# Designing a minibinder for the bacterial ATP synthase epsilon chain

The target is the epsilon chain of a bacterial ATP synthase: MLAVKEEVDEVVAPGELGEFGVLPGHVPFITLLMPGELRYTKGGVERRYIISGGVAEVREDKVSILTDNLEDPASIHTEAARRELEAILEELKNFSGNKKEFEELNRRLKLAQVRAGVKE

The starting minibinder is: NSDDTLDLEIAVDPGRAEEVMEFVRQGYALAKELAAELGPGETLIVTFTLEPDGSASFRFETPDGVIILTLDN

Co-folded model of the target and the binder:
């Protein structure tokens, strides 16, 4: 489902090596997105989402993003998110599973860290 | 007034994004293998296309020919 279709001034997205920004005229590229904050500015107003990861393609002044989940930071109960993070950290301390299961738990950790860090 | 703007599209498709991410990782792995086989002066051109419905493709232009990987919807 297309959740956002906007003409914007700038996009900031969570790449594998950290946040990256896109302005008009950016060279074409693709990248994987990590769990993190996606932001864009339209008319001096910033919009923010928590993204669970995904793929971004930049081409011809178009930014196309595909994600499994897009969450409004305002909908996050920060105290509950902190408790969720603590639960995942405890799960990691006692982890017993295969490499794929460990990687999945680390991806959940990253998202939980982002959600727990949302400021109002 | 200039038209210095971007067209931003964000598609939410639970489960599909993970499939496309894995497809991208596979494409990068192949690109790395193909690049390692290049001789002096040879090039590898890699093109990726993503559609809003989550379909995707890689096109690898090698000295020996073209390889296309696809992920349909």

All structures and shifts in binding described here come from computation, not from measurement.

## The first strand and the helix

The binder's first-strand Leu6 nestles among target residues including Val8, Val22, Leu23 and Val63, so what follows from changing Leu6 to Pro? The candidate is predicted to bind more weakly than the starting design, which remains the template. Proline keeps the backbone hydrogen bond to target Val8 but loses Val22, Leu23 and Val63, probably because its ring cannot reach them.

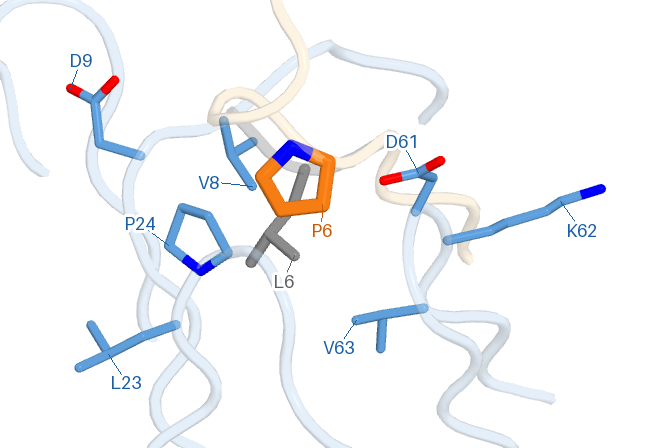
Leu6 to Pro near target Val8, Leu23 and Val63, with the old side chain gray, the new one orange and target residues blue. Each close-up shows one of several predicted models, with close polar atoms joined by dashes; the text goes by what most predictions agree on, which may be fewer bonds.

On the binder's helix, Met21 covers target Leu32, Gly54 and Val55; how does Met21 to Asp fare? The calculation disfavors it. Aspartate forms a salt bridge with target Arg107 but loses Gly54 and Val55, and the charge pair apparently cannot repay the lost nonpolar cover.

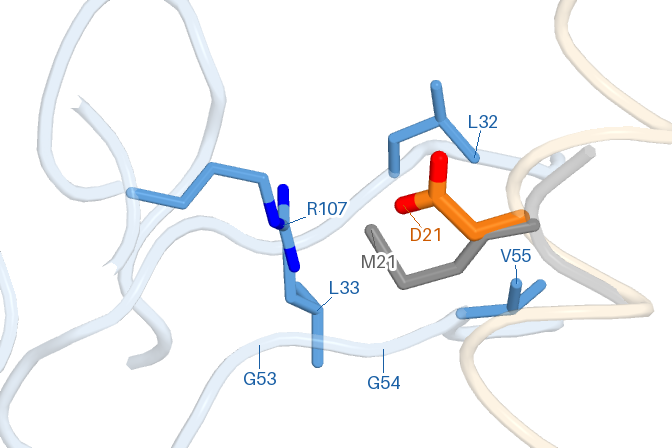
Met21 to Asp beside target Leu32, Val55 and Arg107.

## The second strand

What if the binder's Phe48, which leans on target Ile30, changes to Met? The score is about level, and the template stays. Methionine also reaches Ile30, so this contact seems not to require a ring.

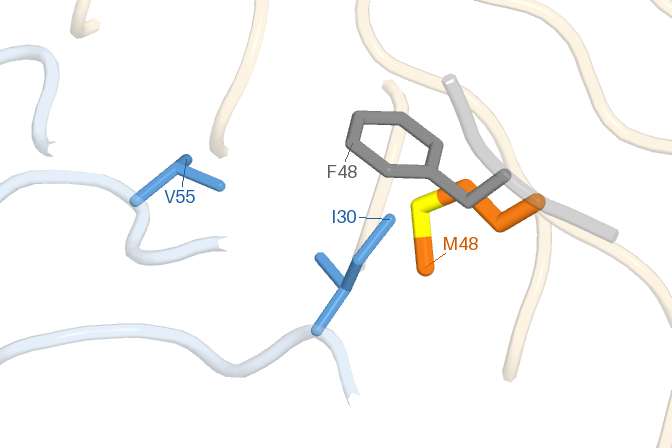
Phe48 to Met near target Ile30 and Val55.

The binder's Leu50 only grazes target Glu57; does Leu50 to Gly matter? Predicted binding hardly moves, and leucine is kept. Glycine is just as marginal a neighbor, suggesting that this side chain contributes little in the current template.

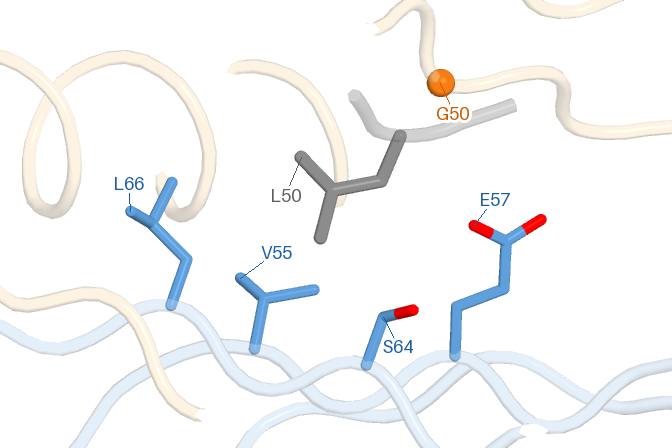
Leu50 to Gly near target Glu57 and Leu66.

With the binder's Phe48 still touching only target Ile30, what does Phe48 to Trp do? This candidate is superior by the score and becomes the template. Tryptophan keeps Ile30, adds target Pro28, Phe29 and Arg59, and hydrogen bonds to Glu57 and, through a backbone atom, Arg59. Its broad ring and polar NH likely suit this partly oily, partly charged surface. The binder's Leu50 also settles against Glu57.

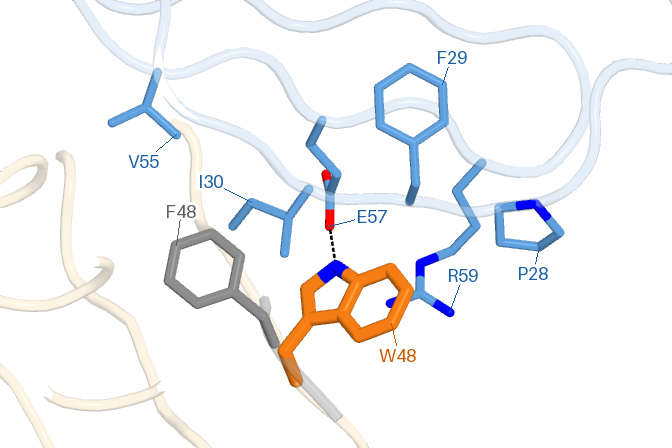
Phe48 to Trp among target Pro28, Phe29, Ile30, Glu57 and Arg59.

## Along both strands

The binder's Asp7 pairs its backbone with target Asp61 and Val63, touches Lys62 and lies near the like-charged Glu7; how does Asp7 to Glu compare? The calculation has no real preference, so aspartate stays. Glutamate keeps the pairing and gains a salt bridge to target Lys5, which may be too exposed to water to add much.

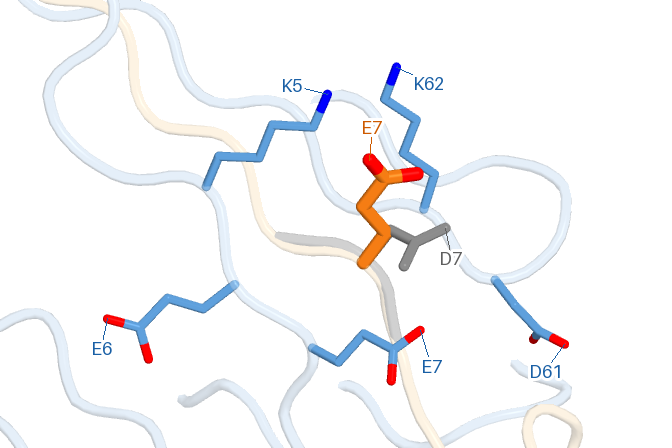
Asp7 to Glu near target Lys5, Glu7 and Lys62.

What happens when the binder's Ala11, whose backbone bonds to target Ile65 and Thr67, changes to Gly? Predicted binding is about the same, and the template stands. Both hydrogen bonds survive, so the methyl group looks dispensable.

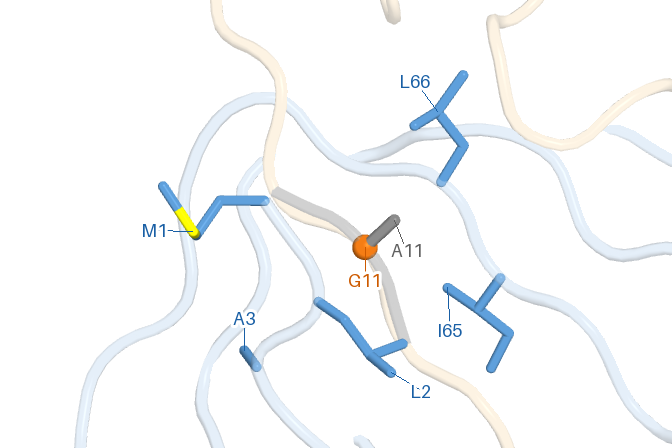
Ala11 to Gly near target Leu2, Ile65 and Leu66.

And Ala11 to Val, at the same binder position paired with target Ile65 and Thr67? It scores much like the template and is not adopted. Valine keeps the pairing and adds contact with target Leu2 and Leu66, but the backbone seems to be what counts here.

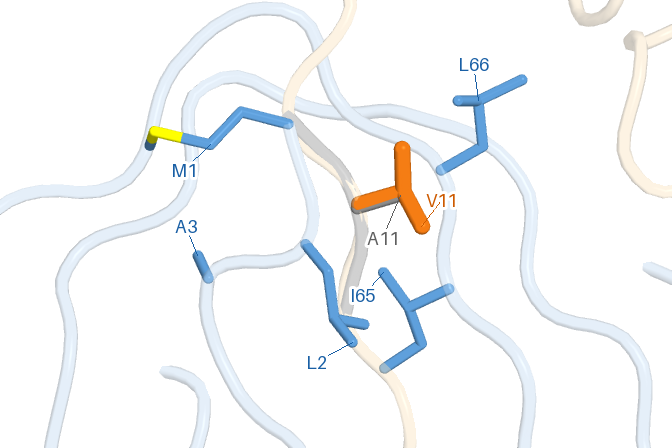
Ala11 to Val near target Leu2, Ile65 and Leu66.

Now that the binder's Leu50 rests against target Glu57, what comes of Leu50 to Asp? The calculation rates the two about equally, and leucine stays. Aspartate puts like charges together, and the binder's Trp48 lets go of target Pro28 and Phe29 while leaning on Glu57. The contacts do not explain why this costs so little.

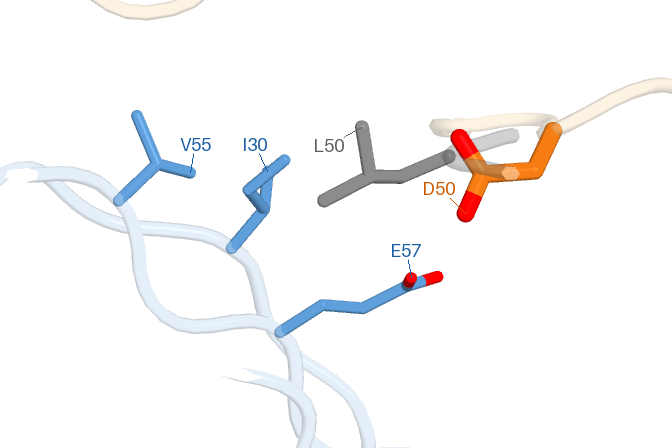
Leu50 to Asp near target Ile30, Val55 and Glu57.

The binder's Ile10 sits among target Val4, Leu38, Ile65 and Leu70, with backbone bonds to Ala3 and Val4; what is the effect of Ile10 to Gln? The candidate is predicted to bind far more weakly. Glutamine retains only Leu70, and the backbone bonds vanish, as does that between binder Val12 and target Met1. A polar amide probably cannot settle in this hydrophobic pocket, loosening the strand pairing around it.

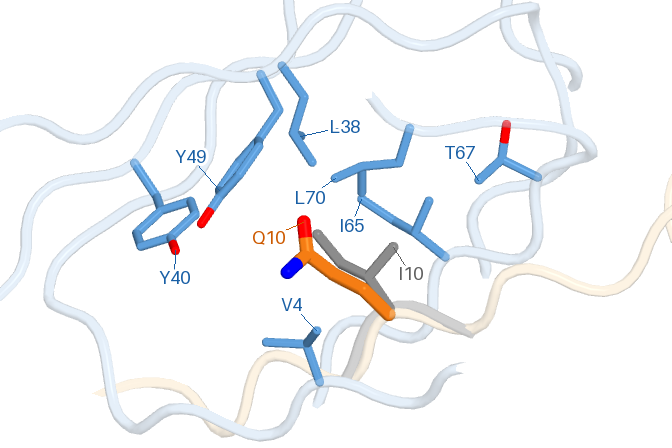
Ile10 to Gln among target Val4, Leu38, Ile65 and Leu70.

## The helix, its loop and the adjoining strand

The binder's Glu18 forms a salt bridge with target Arg107 but also lies near the negative Asp68, so where does Glu18 to Ala come out? It is roughly even by the score, and glutamate is retained. Alanine only brushes Asp68; removing an attraction and a repulsion together may cancel out.

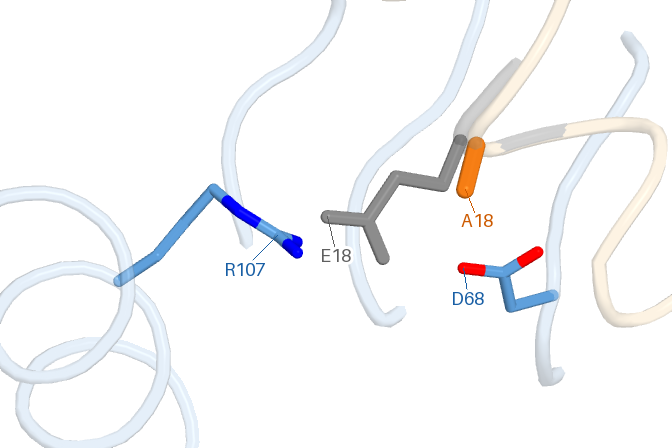
Glu18 to Ala near target Asp68 and Arg107.

What about Asp7 to Met, replacing the binder's acid beside target Glu7 and Lys62? Predicted binding barely shifts, leaving the template as it is. Methionine lies along target Lys5, Glu6, Glu7 and Lys62 with the backbone pairing intact, which suggests that charge matters little here.

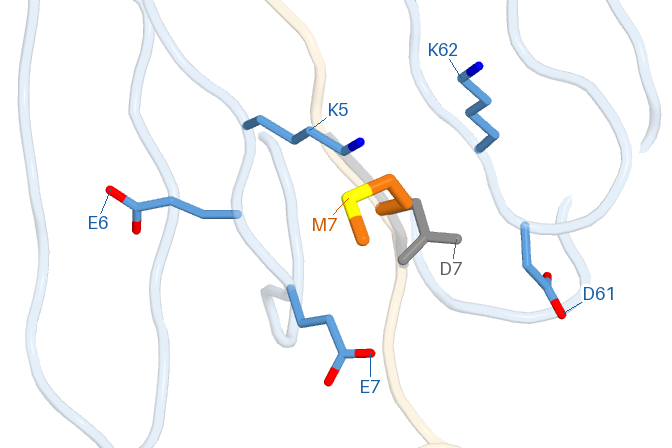
Asp7 to Met near target Lys5, Glu6, Glu7 and Lys62.

In the loop after the first strand, the binder's Asp13 makes only a backbone bond, to target Thr67; how does Asp13 to Leu fare? The calculation favors it, and it joins Trp48 in the template. Leucine keeps that bond and covers target Leu66, which binder Leu50 now touches too, while binder Glu18 gains a backbone hydrogen bond to target Asp68. Sheltering Leu66 with a nonpolar side chain is the likely benefit.

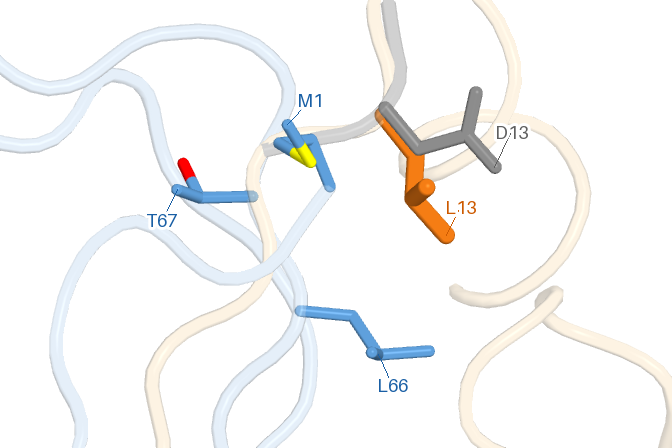
Asp13 to Leu near target Met1, Leu66 and Thr67.

The binder's Ala17 tucks against target Thr67 and Asp68; what does Ala17 to Tyr bring? The candidate is far inferior by the score. Tyrosine keeps Asp68 and reaches target Gly53 but loses Thr67, and binder Val20 parts from target Val55. The ring is probably too large for this spot and displaces the helix.

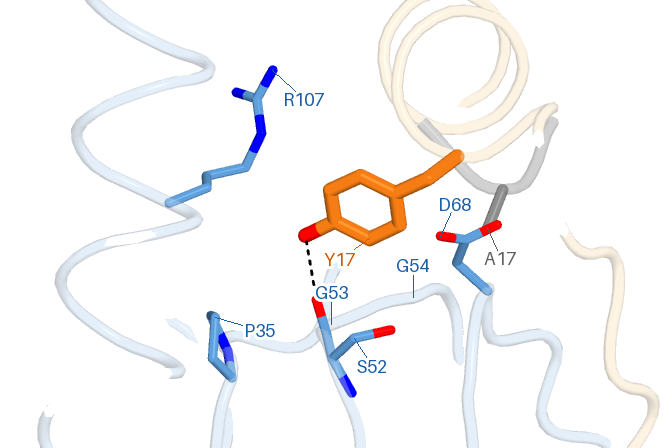
Ala17 to Tyr near target Gly53, Asp68 and Arg107, with the old binder overlaid on the new pose.

## The strands and the N-terminal loop

The binder's Glu51 has only glancing contact with target Leu66, so what does Glu51 to Phe do? The calculation strongly disfavors it. Phenylalanine stays equally peripheral, while binder Leu50 loses target Ile30 and binder Glu18 loses its bond to target Asp68. These small differences do not account for so large a drop.

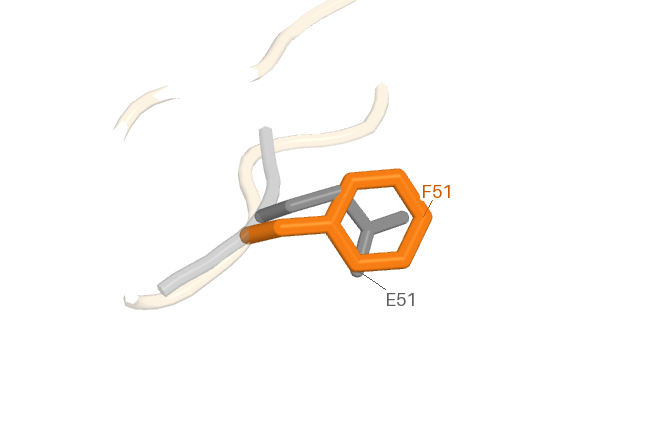
Glu51 to Phe, with no target residue close enough to draw.

Near the binder's N-terminus, Asp4 skims target Asp9 and Pro24; does Asp4 to Ala make a difference? Hardly any is predicted, and aspartate remains. Alanine rests on Pro24, but this fringe contact appears to carry little weight.

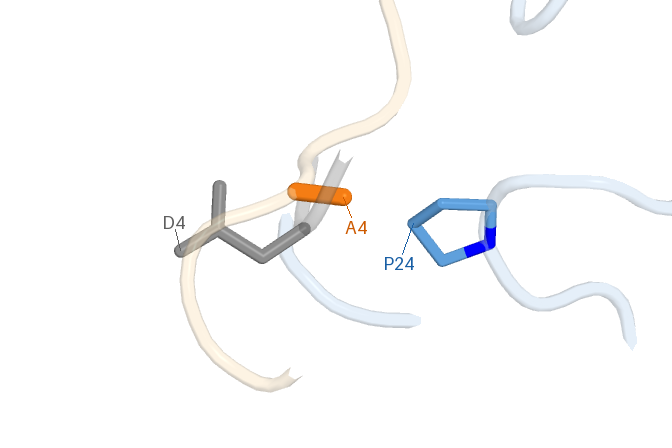
Asp4 to Ala beside target Pro24.

How does Leu6 to Ile compare, at the binder position lodged among target Val8, Val22, Leu23 and Val63? The scores are close, and the template is unchanged. Isoleucine gives up target Glu10 and Asp61 and adds Lys62, but unlike proline it keeps the hydrophobic neighbors, which probably matter most.

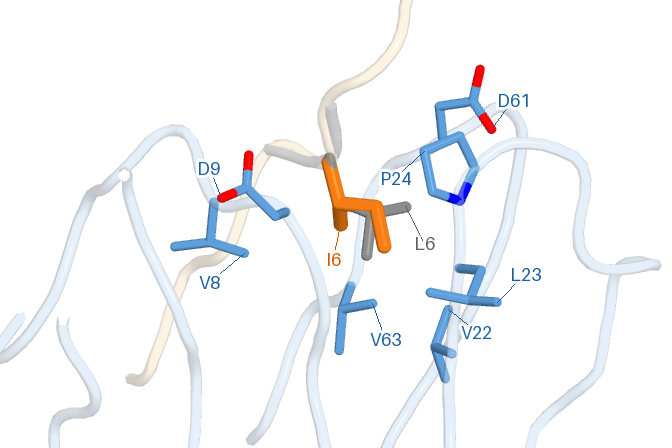
Leu6 to Ile among target Val8, Val22, Leu23 and Val63.

With Leu13 now in the template, what does Asp7 to Glu do to the binder's position beside target Glu7 and Lys62? Once again the calculation is indifferent, and the change is not kept. The backbone bonds and Lys62 contact persist, this time without the salt bridge to target Lys5, consistent with that bridge being incidental.

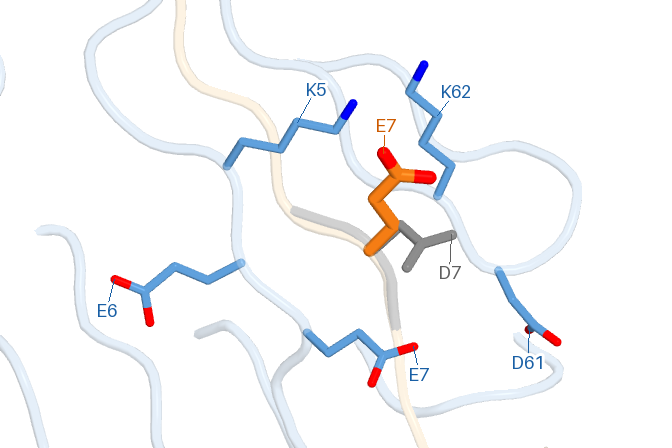
Asp7 to Glu near target Lys5, Asp61 and Lys62.

The binder's Leu50 now touches target Ile30, Glu57 and Leu66; what results from Leu50 to Tyr? Binding is predicted to weaken, so leucine stays. Tyrosine finds no stable contact with the target, and binder Trp48 loses target Pro28 and Phe29. Since glycine and aspartate are tolerated in earlier templates, the ring's bulk is a plausible cause.

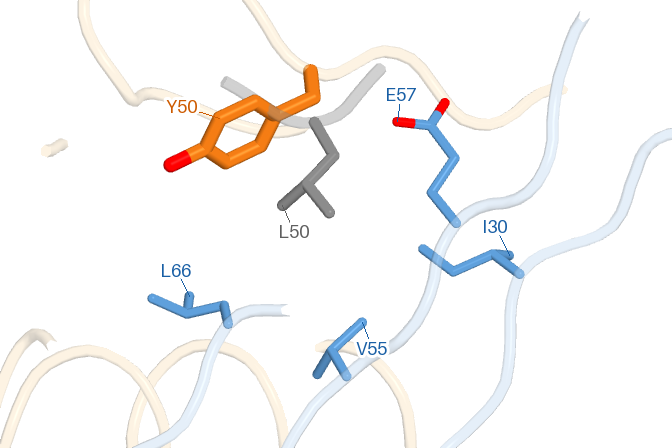
Leu50 to Tyr near target Ile30, Glu57 and Leu66.

## What this target wants from a binder

The best design carries Phe48 to Trp and Asp13 to Leu, has a confidently modelled interface, and is far superior to the start by the score: NSDDTLDLEIAVLPGRAEEVMEFVRQGYALAKELAAELGPGETLIVTWTLEPDGSASFRFETPDGVIILTLDN

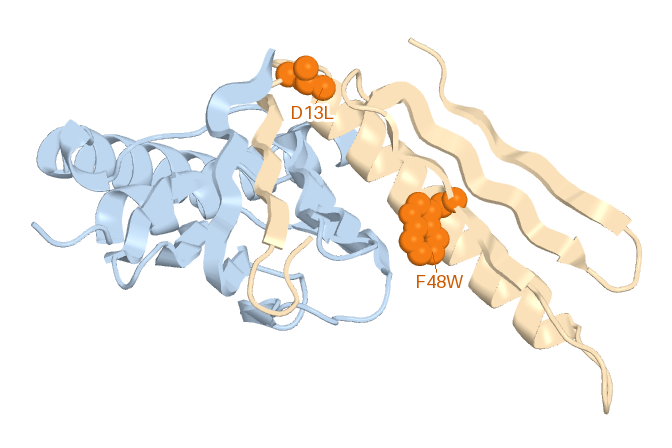
The final complex, target pale blue and binder pale orange, with the changed side chains as orange spheres.

The predictions favor a binder strand that pairs on one side with the target's N-terminal strand and on the other with target Asp61 through Thr67. Hydrophobic side chains anchor it: leucine or isoleucine at binder position 6, and isoleucine at 10. Binder positions 7 and 11 seem to contribute mainly backbone bonds and accept varied side chains.

Beyond that strand, the calculation favors leucine at binder position 13 against target Leu66, a small residue at 17, and nonpolar methionine at 21 over target Leu32 and Val55. Tryptophan at binder position 48 is preferred for the surface around target Ile30, Glu57 and Arg59.

The changes it disfavors in the binder are proline at 6, polar or charged replacements at 10 and 21, tyrosine at 17 or 50 and, for unclear reasons, phenylalanine at 51. New salt bridges bring no predicted gain in these candidates, so well-fitted nonpolar contacts and intact strand pairing look like the better priorities.